# Substitutions in a minibinder against ParE

The target is the plasmid stabilization system protein ParE, from Flavobacteriaceae.

Target sequence: MDIKILVSKKAQSEIENAMEYYAEINPNLSFRFYSEITEAYKKLEINPNYQIKYKNYRAIPLQIFPFILFYVYEEKENLIKVLSCFHTSKNTTKYPK

Starting binder sequence: MDDEDDDDDFITFNESNAYRYAARRFLEILVRQAAKSPNPEDFIISVEKIFKQLAKEAGNPEFKEEFKRMFKRALKRFLNSSQ

Folding the sequences together gives this model.
């Protein structure tokens, strides 16, 4: 049974906004940002049990870029829902919803 | 309306589809940036370089050919919209 990753429209929009921000600086940064996003998704397919940060939300940070993906893991369905991607320079009070 | 399809608020991650999606969105972003730039040729060169790098890192010849087609299509749209 393999883990399925769903990405919310909100999270995808936040990712696209970051891609556009980095593309204004350097198109390579935009590409590398999205590469780290997909690497984070691959890590979740292998190990969905990153630390719970708030209620049922778990978080996986990007490595080079100051962003966090917030997700929930529905173990019964082997399902991960990525709910948000936002900048870590602020604080954790910017949780999704 | 393209921003109110909330009954399918999720998309499935699939590595192959993620690359295609990212390439399409990335090209659309860069075409918009090139249209604003006093030097759009620099963005076009950067995009071609990025796609060559992407094909090399992916190690998949199917993506190399697909990315070439996507780049040619985006370039044609940019040239048509500049006139």
């Amino acid at each position: 049974m393999d883990i399925k990753i769903l990405v919310s429209k909100k999270a995808q929009s936040e990712i696209e906004n970051a891609m556009e921000y980095y593309a204004e600086i350097n198109p390579n940064l935009s590409f590398r940002f999205y590469s780290e996003i997909t690497e984070a998704y691959k890590k979740l397919e292998i190990n969905p049990n990153y630390q719970i940060k708030y209620k049922n939300y778990r978080a996986i940070p990007l490595q080079i870029f100051p962003f966090i993906l917030f997700y929930v893991y529905e173990e019964k369905e082997n399902l991960i829902k990525v709910l948000s991607c936002f900048h870590t320079s602020k604080n954790t009070t910017k949780y999704p919803k | 309306m393209d921003d109110e399809d909330d009954d399918d608020d999720f998309i499935t991650f699939n590595e192959s589809n993620a690359y295609r999606y990212a390439a399409r969105r990335f090209l659309e972003i860069l075409v918009r940036q090139a249209a604003k730039s006093p030097n759009p040729e620099d963005f076009i060169i950067s995009v071609e370089k990025i796609f060559k790098q992407l094909a090399k890192e992916a190690g998949n010849p199917e993506f190399k050919e697909e990315f070439k087609r996507m780049f040619k299509r985006a370039l044609k749209r940019f040239l048509n919209s500049s006139q």

All structures and outcomes here are computed predictions, not measurements.

Design 1. p.Ile29Glu in the binder is expected to lower affinity for the target. Ile29, in helix 1, rests against target Met19 and Glu20, and the variant has no reliably predicted pose. Glutamate probably suits neither neighbour, offering less nonpolar surface to methionine and a like charge to Glu20. The starting design remains the running best.

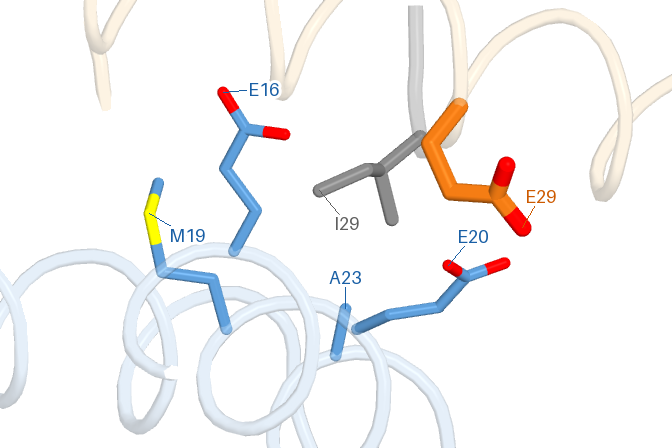
p.Ile29Glu laid onto the earlier pose near target Met19 and Glu20, with the old side chain gray, the new one orange and target residues blue. Each close-up shows one of several predicted models, with close polar atoms joined by dashes; some don't hold up in repeat predictions, and the text doesn't count them.

Design 2. The model says p.Phe26Asp + p.Ile29Glu weakens the interface. Binder Phe26, also in helix 1, lies against target Pro27 and Ser30. With both hydrophobic side chains replaced by acids, the binder cannot be placed with confidence. Glu29 is already unfavorable alone, so the effect of Asp26 is unresolved. Neither is kept.

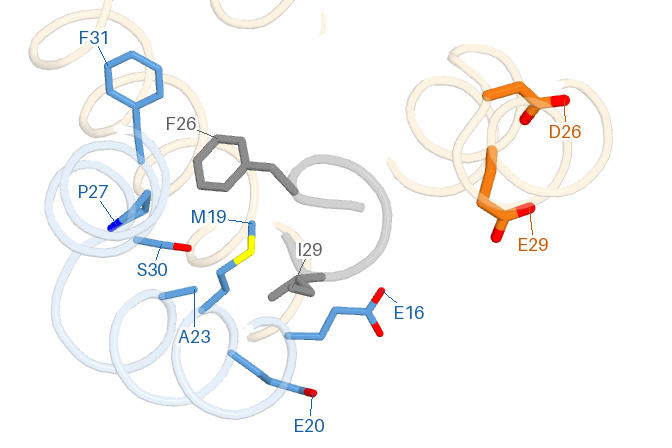
p.Phe26Asp + p.Ile29Glu laid onto the earlier pose near target Met19, Glu20, Pro27 and Ser30.

Design 3. Following p.Asp5Glu + p.Arg32Ile, the modelled complex is less stable. Binder Asp5 sits in a loop with no lasting target contact, while Arg32 in helix 1 forms a salt bridge with target Glu20. Isoleucine cannot supply that charge, a plausible cause, but the pose is uncertain and the substitutions are not separated. Both are dropped.

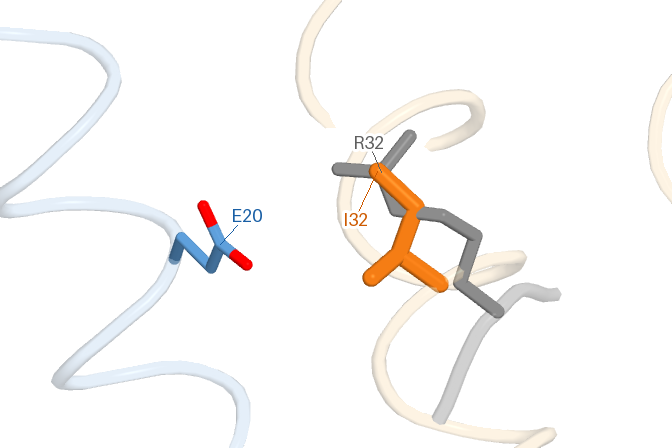
p.Arg32Ile beside target Glu20.

Design 4. According to the prediction, the p.Ile29Ser variant binds worse than the running best. Again no dependable pose emerges. Serine is uncharged, so repulsion cannot account for both results at this position; the likelier common cause is lost hydrophobic packing against target Met19 and Glu20. Ile29 stays.

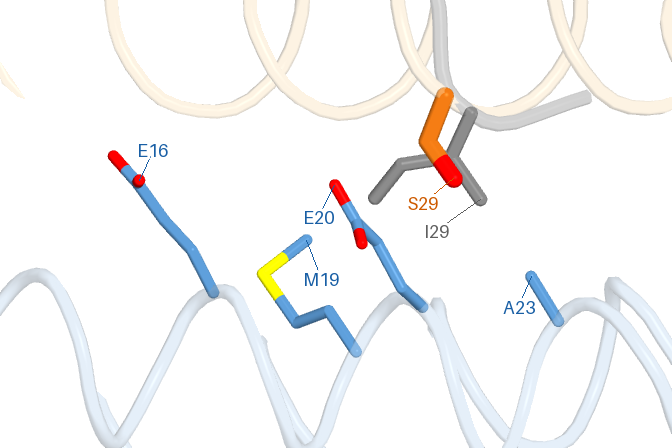
p.Ile29Ser near target Met19 and Glu20.

Design 5. p.Phe26Leu + p.Phe43Arg is expected to raise affinity. Where Phe26 leans on target Pro27 and Ser30, leucine only brushes them, along with Met19, Ala23 and Phe31. In helix 2, Arg43 does not maintain the contact of Phe43 with target Pro27, and binder Ile50 loses target Asn28 and Phe31. These contacts do not explain the gain. The pair becomes the running best.

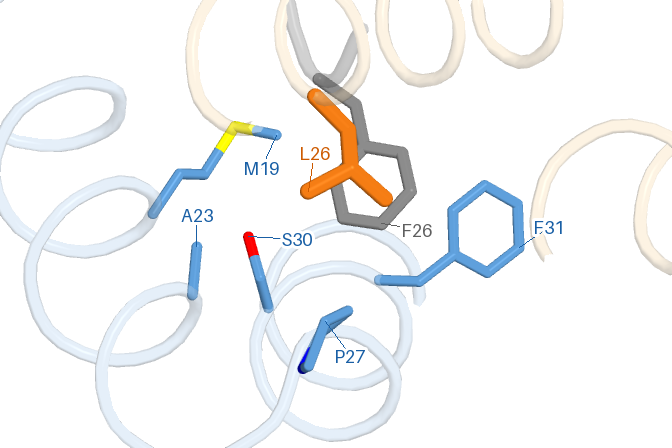
p.Phe26Leu among target Met19, Ala23, Pro27, Ser30 and Phe31.

Design 6. The model says p.Ala22Leu + p.Lys36Arg strengthens the interface. Both sit in helix 1. Ala22 reaches only target Tyr34, whereas leucine also meets Met19 and Ile37. Arg36 forms a salt bridge with target Glu24, where lysine has no stable partner. The pose shifts: binder Ala18 and Tyr19 settle against target Tyr41, and Tyr19 hydrogen-bonds to the backbone of target Lys42, while binder Thr12 and Phe13 release target Leu6 and Ile5. Fuller hydrophobic packing and the charge pair may both contribute. Both substitutions are carried forward.

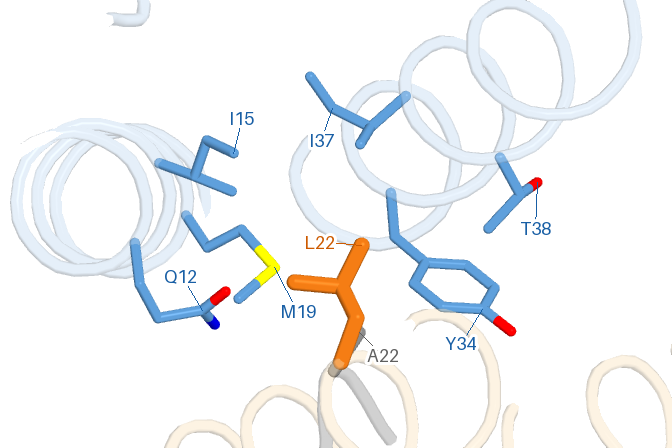
p.Ala22Leu near target Met19, Tyr34 and Ile37, with the old binder laid onto the new pose.

Design 7. Following p.Ser46Gln, the predicted complex is more stable. Ser46 in helix 2 has no persistent target contact, and the longer glutamine just grazes target Asn26 and Pro27. Elsewhere, binder Asp9 and Phe13 gain packing on target Lys9 and Val7, though binder Glu15 approaches the like charge of target Asp2. The benefit may be partly indirect. This is the new running best.

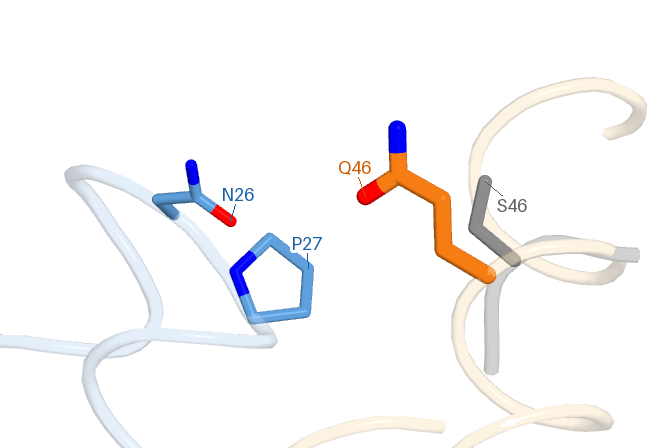
p.Ser46Gln near target Asn26 and Pro27.

Design 8. According to the prediction, the p.Leu22Phe variant binds far worse than the running best. The ring keeps target Tyr34 but exchanges Met19 and Ile37 for Ile15 and Tyr41. Binder Tyr19 loses its packing on target Tyr41 and its hydrogen bonds to Lys42 and Glu45, although binder Phe13 regains a backbone bond with target Ile5. The bulky, rigid ring seems to fit this hydrophobic patch poorly and unsettle helix 1. Leu22 stays.

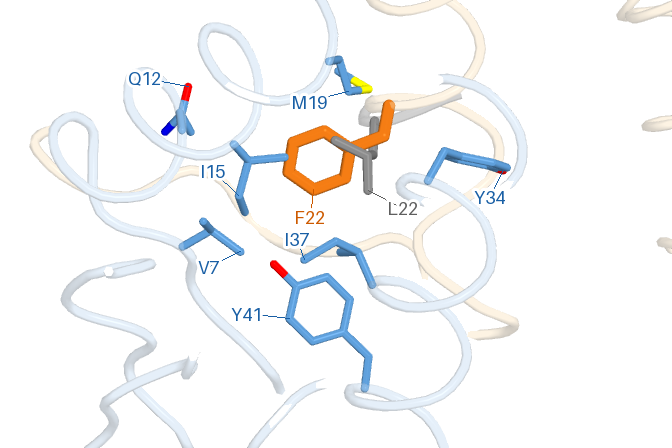
p.Leu22Phe among target Ile15, Met19, Tyr34, Ile37 and Tyr41.

Design 9. p.Tyr19Arg is expected to leave affinity about unchanged. Like tyrosine, arginine lies along target Thr38, Tyr41 and Lys42. A salt bridge with target Glu45 replaces the tyrosine's hydrogen bonds to Glu45 and the Lys42 backbone, and binder Leu22 picks up target Ile15. The exchange appears even, perhaps because both side chains are long with a polar tip. The running best stands.

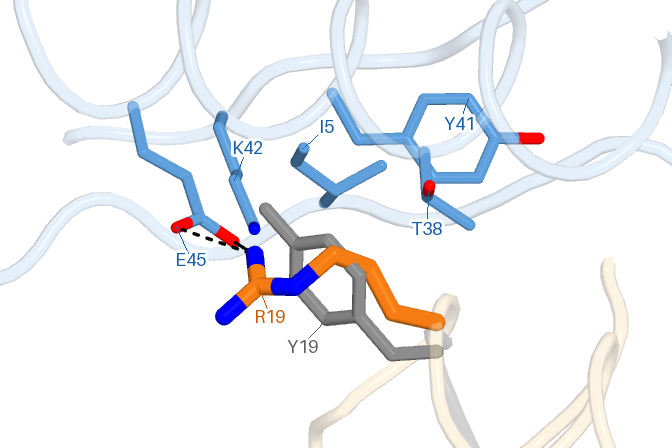
p.Tyr19Arg near target Thr38, Tyr41, Lys42 and Glu45.

Design 10. The model says p.Leu22Ser + p.Leu54Ala greatly weakens the interface. Ser22 retains target Tyr34 but gives up Met19 and Ile37. In helix 2, Leu54 spans target Phe31 and Tyr34, while alanine reaches only Phe31. Binder Tyr19 also comes away from target Tyr41 and Lys42. Shrinking both side chains probably leaves the surface around target Tyr34 underpacked, though their shares are unknown. Neither is kept.

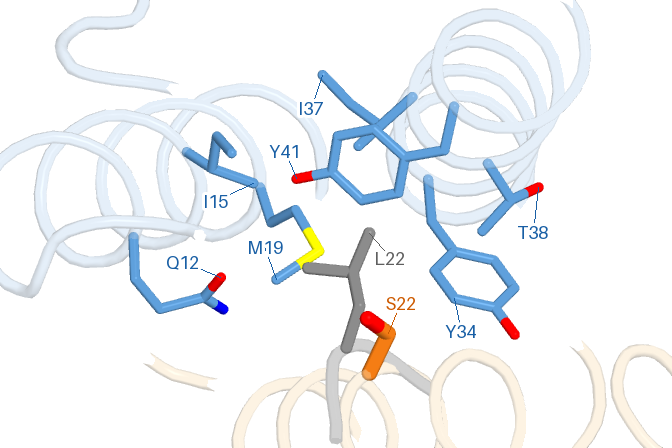
p.Leu22Ser near target Met19, Tyr34 and Ile37.

Design 11. Following p.Leu54Ile + p.Ala74Leu, the computed complex is more stable. Ile54 covers the same target Phe31 and Tyr34 as leucine. Position 74, in helix 3, does not engage the target with either residue. Binder Glu15 moves away from target Asp2, which may ease repulsion, but the same happens in design 9 without benefit. The contacts leave the gain unexplained. The pair becomes the running best.

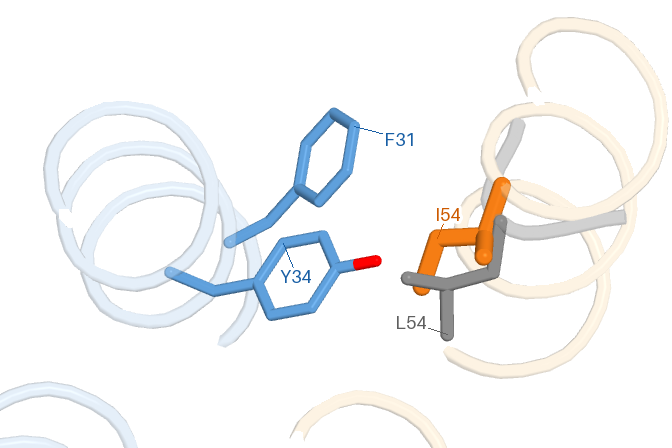
p.Leu54Ile against target Phe31 and Tyr34.

Design 12. According to the prediction, the p.Ile44Leu variant binds much like the running best. This helix 2 position makes no regular target contact before or after, and the two side chains are similar in size and hydrophobicity. Ile44 stays.

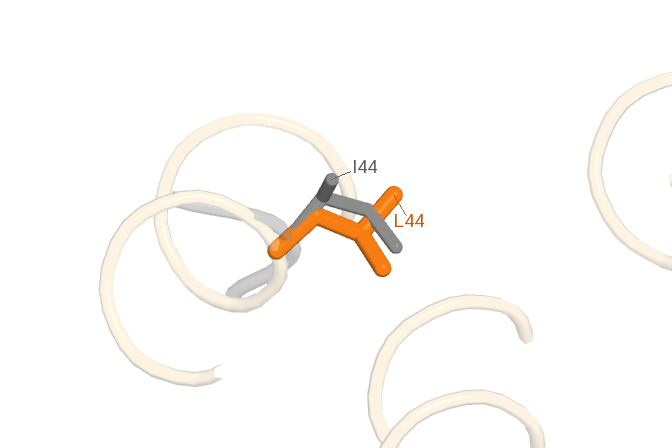
p.Ile44Leu, with no target residue close enough to draw.

Design 13. p.Asp8Leu + p.Ala18Pro + p.Tyr19Arg + p.Phe67Leu is expected to raise affinity. In the N-terminal loop, Leu8 lies against target Ser8 and Leu83, where aspartate has no settled contact. Pro18 keeps alanine's packing on target Ile5 and Tyr41, and proline is often tolerated near the start of a helix. Arg19 again pairs with target Glu45, and binder Leu22 again reaches target Ile15. Position 67 in helix 3 stays out of the interface. Since Arg19 alone is neutral in design 9, the added nonpolar contact of Leu8 is a plausible contributor, but it is not isolated. All four are carried forward.

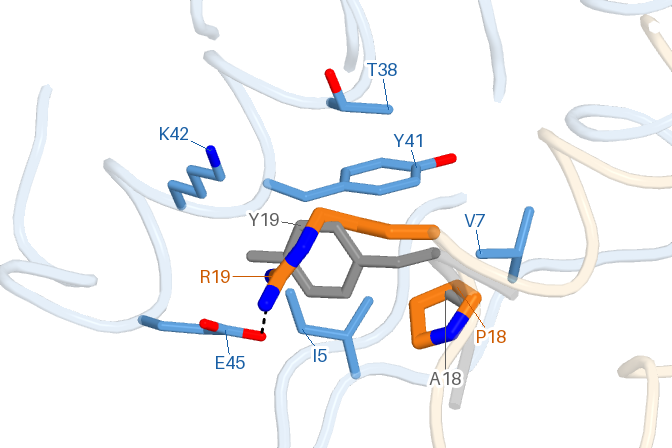
p.Ala18Pro + p.Tyr19Arg near target Ile5, Thr38, Tyr41, Lys42 and Glu45.

Design 14. The model says p.Glu65Lys leaves the interface essentially intact. Neither residue at this helix 3 position holds a target contact, which probably explains why reversing the charge matters so little. The substitution is not kept.

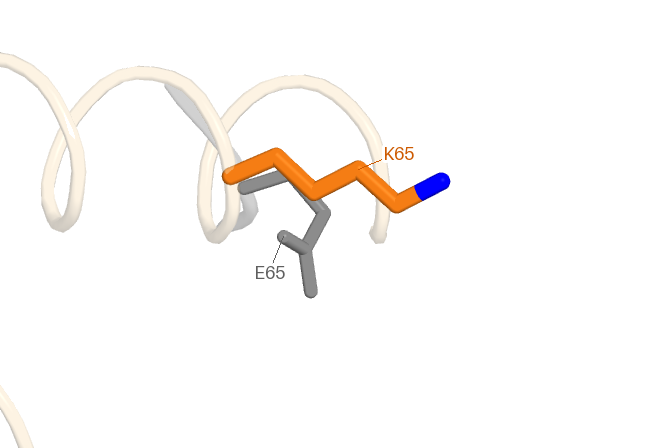
p.Glu65Lys, with no target residue within drawing distance.

Design 15. Following p.Val47Ile + p.Lys49Glu, the modelled complex is about equally stable. Both positions are in helix 2 and lack consistent target contacts before and after, so the extra carbon and reversed charge seem to have little to act on. The running best is unchanged.

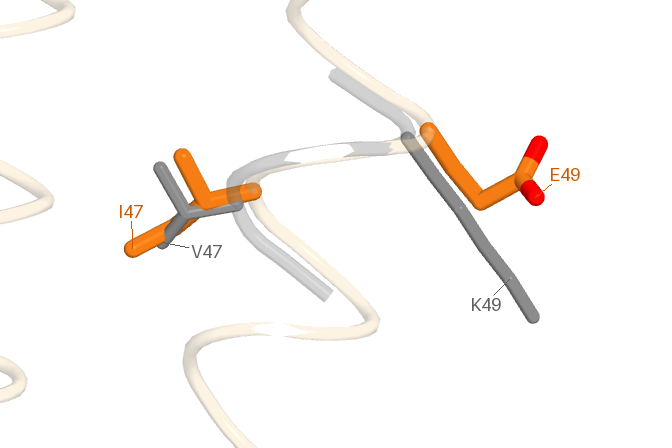
p.Val47Ile + p.Lys49Glu, with no target residue near enough to show.

Design 16. According to the prediction, the p.Ala23Ile + p.Arg25Trp variant binds worse than the running best. In helix 1, Ile23 meets target Tyr34 as alanine does. Trp25 lies against target Glu16 and Met19 but cannot form arginine's salt bridge with Glu16. Binder Arg19, Leu22 and Gln33 also lose contacts with target Tyr41, Met19 and Glu20, respectively. The missing charge, the added bulk or both may be responsible. The pair is dropped.

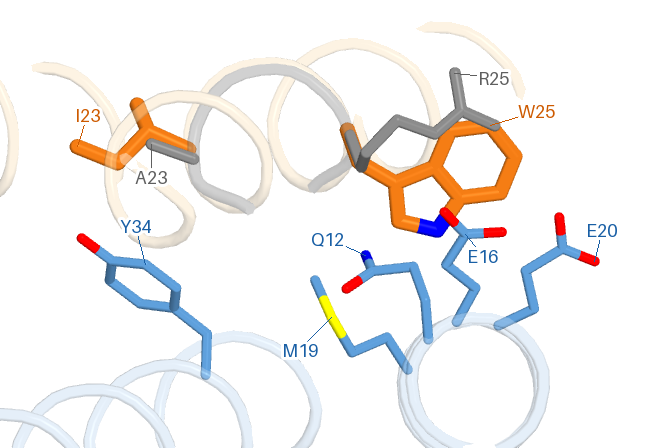
p.Ala23Ile + p.Arg25Trp near target Glu16, Met19 and Tyr34.

Design 17. p.Arg24Ala + p.Glu48Ile is expected to leave affinity about the same. These positions, in helices 1 and 2, have no sustained target contact in either form. Binder Leu22 loses target Ile15, apparently at little cost. Neither substitution is kept.

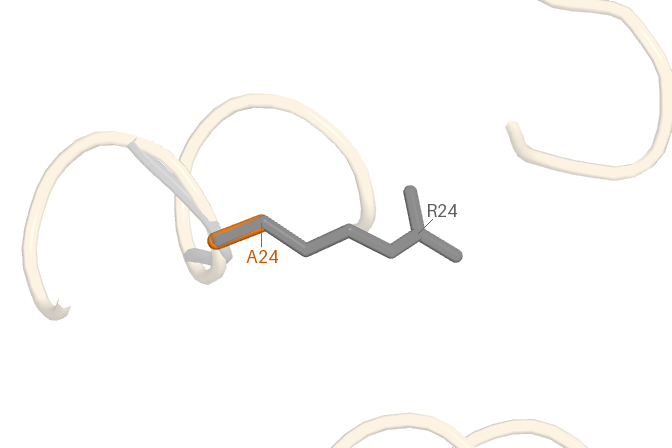
p.Arg24Ala, with no target residue close enough to draw.

The overall best is design 13, which has a confidently modelled interface and is predicted to bind far better than the start. It carries p.Asp8Leu + p.Ala18Pro + p.Tyr19Arg + p.Ala22Leu + p.Phe26Leu + p.Lys36Arg + p.Phe43Arg + p.Ser46Gln + p.Leu54Ile + p.Phe67Leu + p.Ala74Leu.

Final binder sequence: MDDEDDDLDFITFNESNPRRYLARRLLEILVRQAARSPNPEDRIIQVEKIFKQIAKEAGNPEFKEELKRMFKRLLKRFLNSSQ

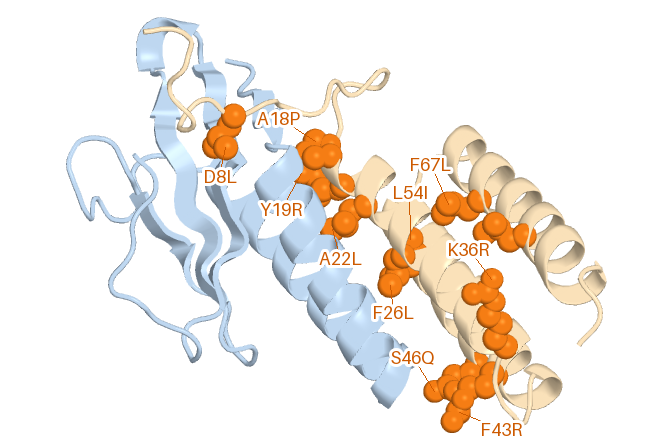
The whole final complex, target pale blue and binder pale orange, with side chains that differ from the start as orange spheres.

For this target, the predictions favor medium-sized aliphatic side chains over its hydrophobic helical surface. Binder Leu22 meets target Ile15, Met19, Tyr34 and Ile37, and Ile29 covers target Met19 and Glu20. Binder Leu26, Ile50 and Ile54 gather around target Phe31. Alongside, the favored designs pair binder Arg25 with target Glu16 and Arg32 with Glu20, while tyrosine or arginine at binder position 19 reaches target Glu45. In the N-terminal loop, binder Asp9 and Ile11 make backbone hydrogen bonds with target Lys9 and Val7, and Leu8 and Phe10 rest on target Leu83.

The predictions argue against phenylalanine at binder position 22 and against acidic or small polar residues at 29. On evidence from paired substitutions only, they also disfavor shrinking positions 22 and 54 or removing the arginines at 25 and 32. Changes confined to positions outside the interface mostly make little predicted difference.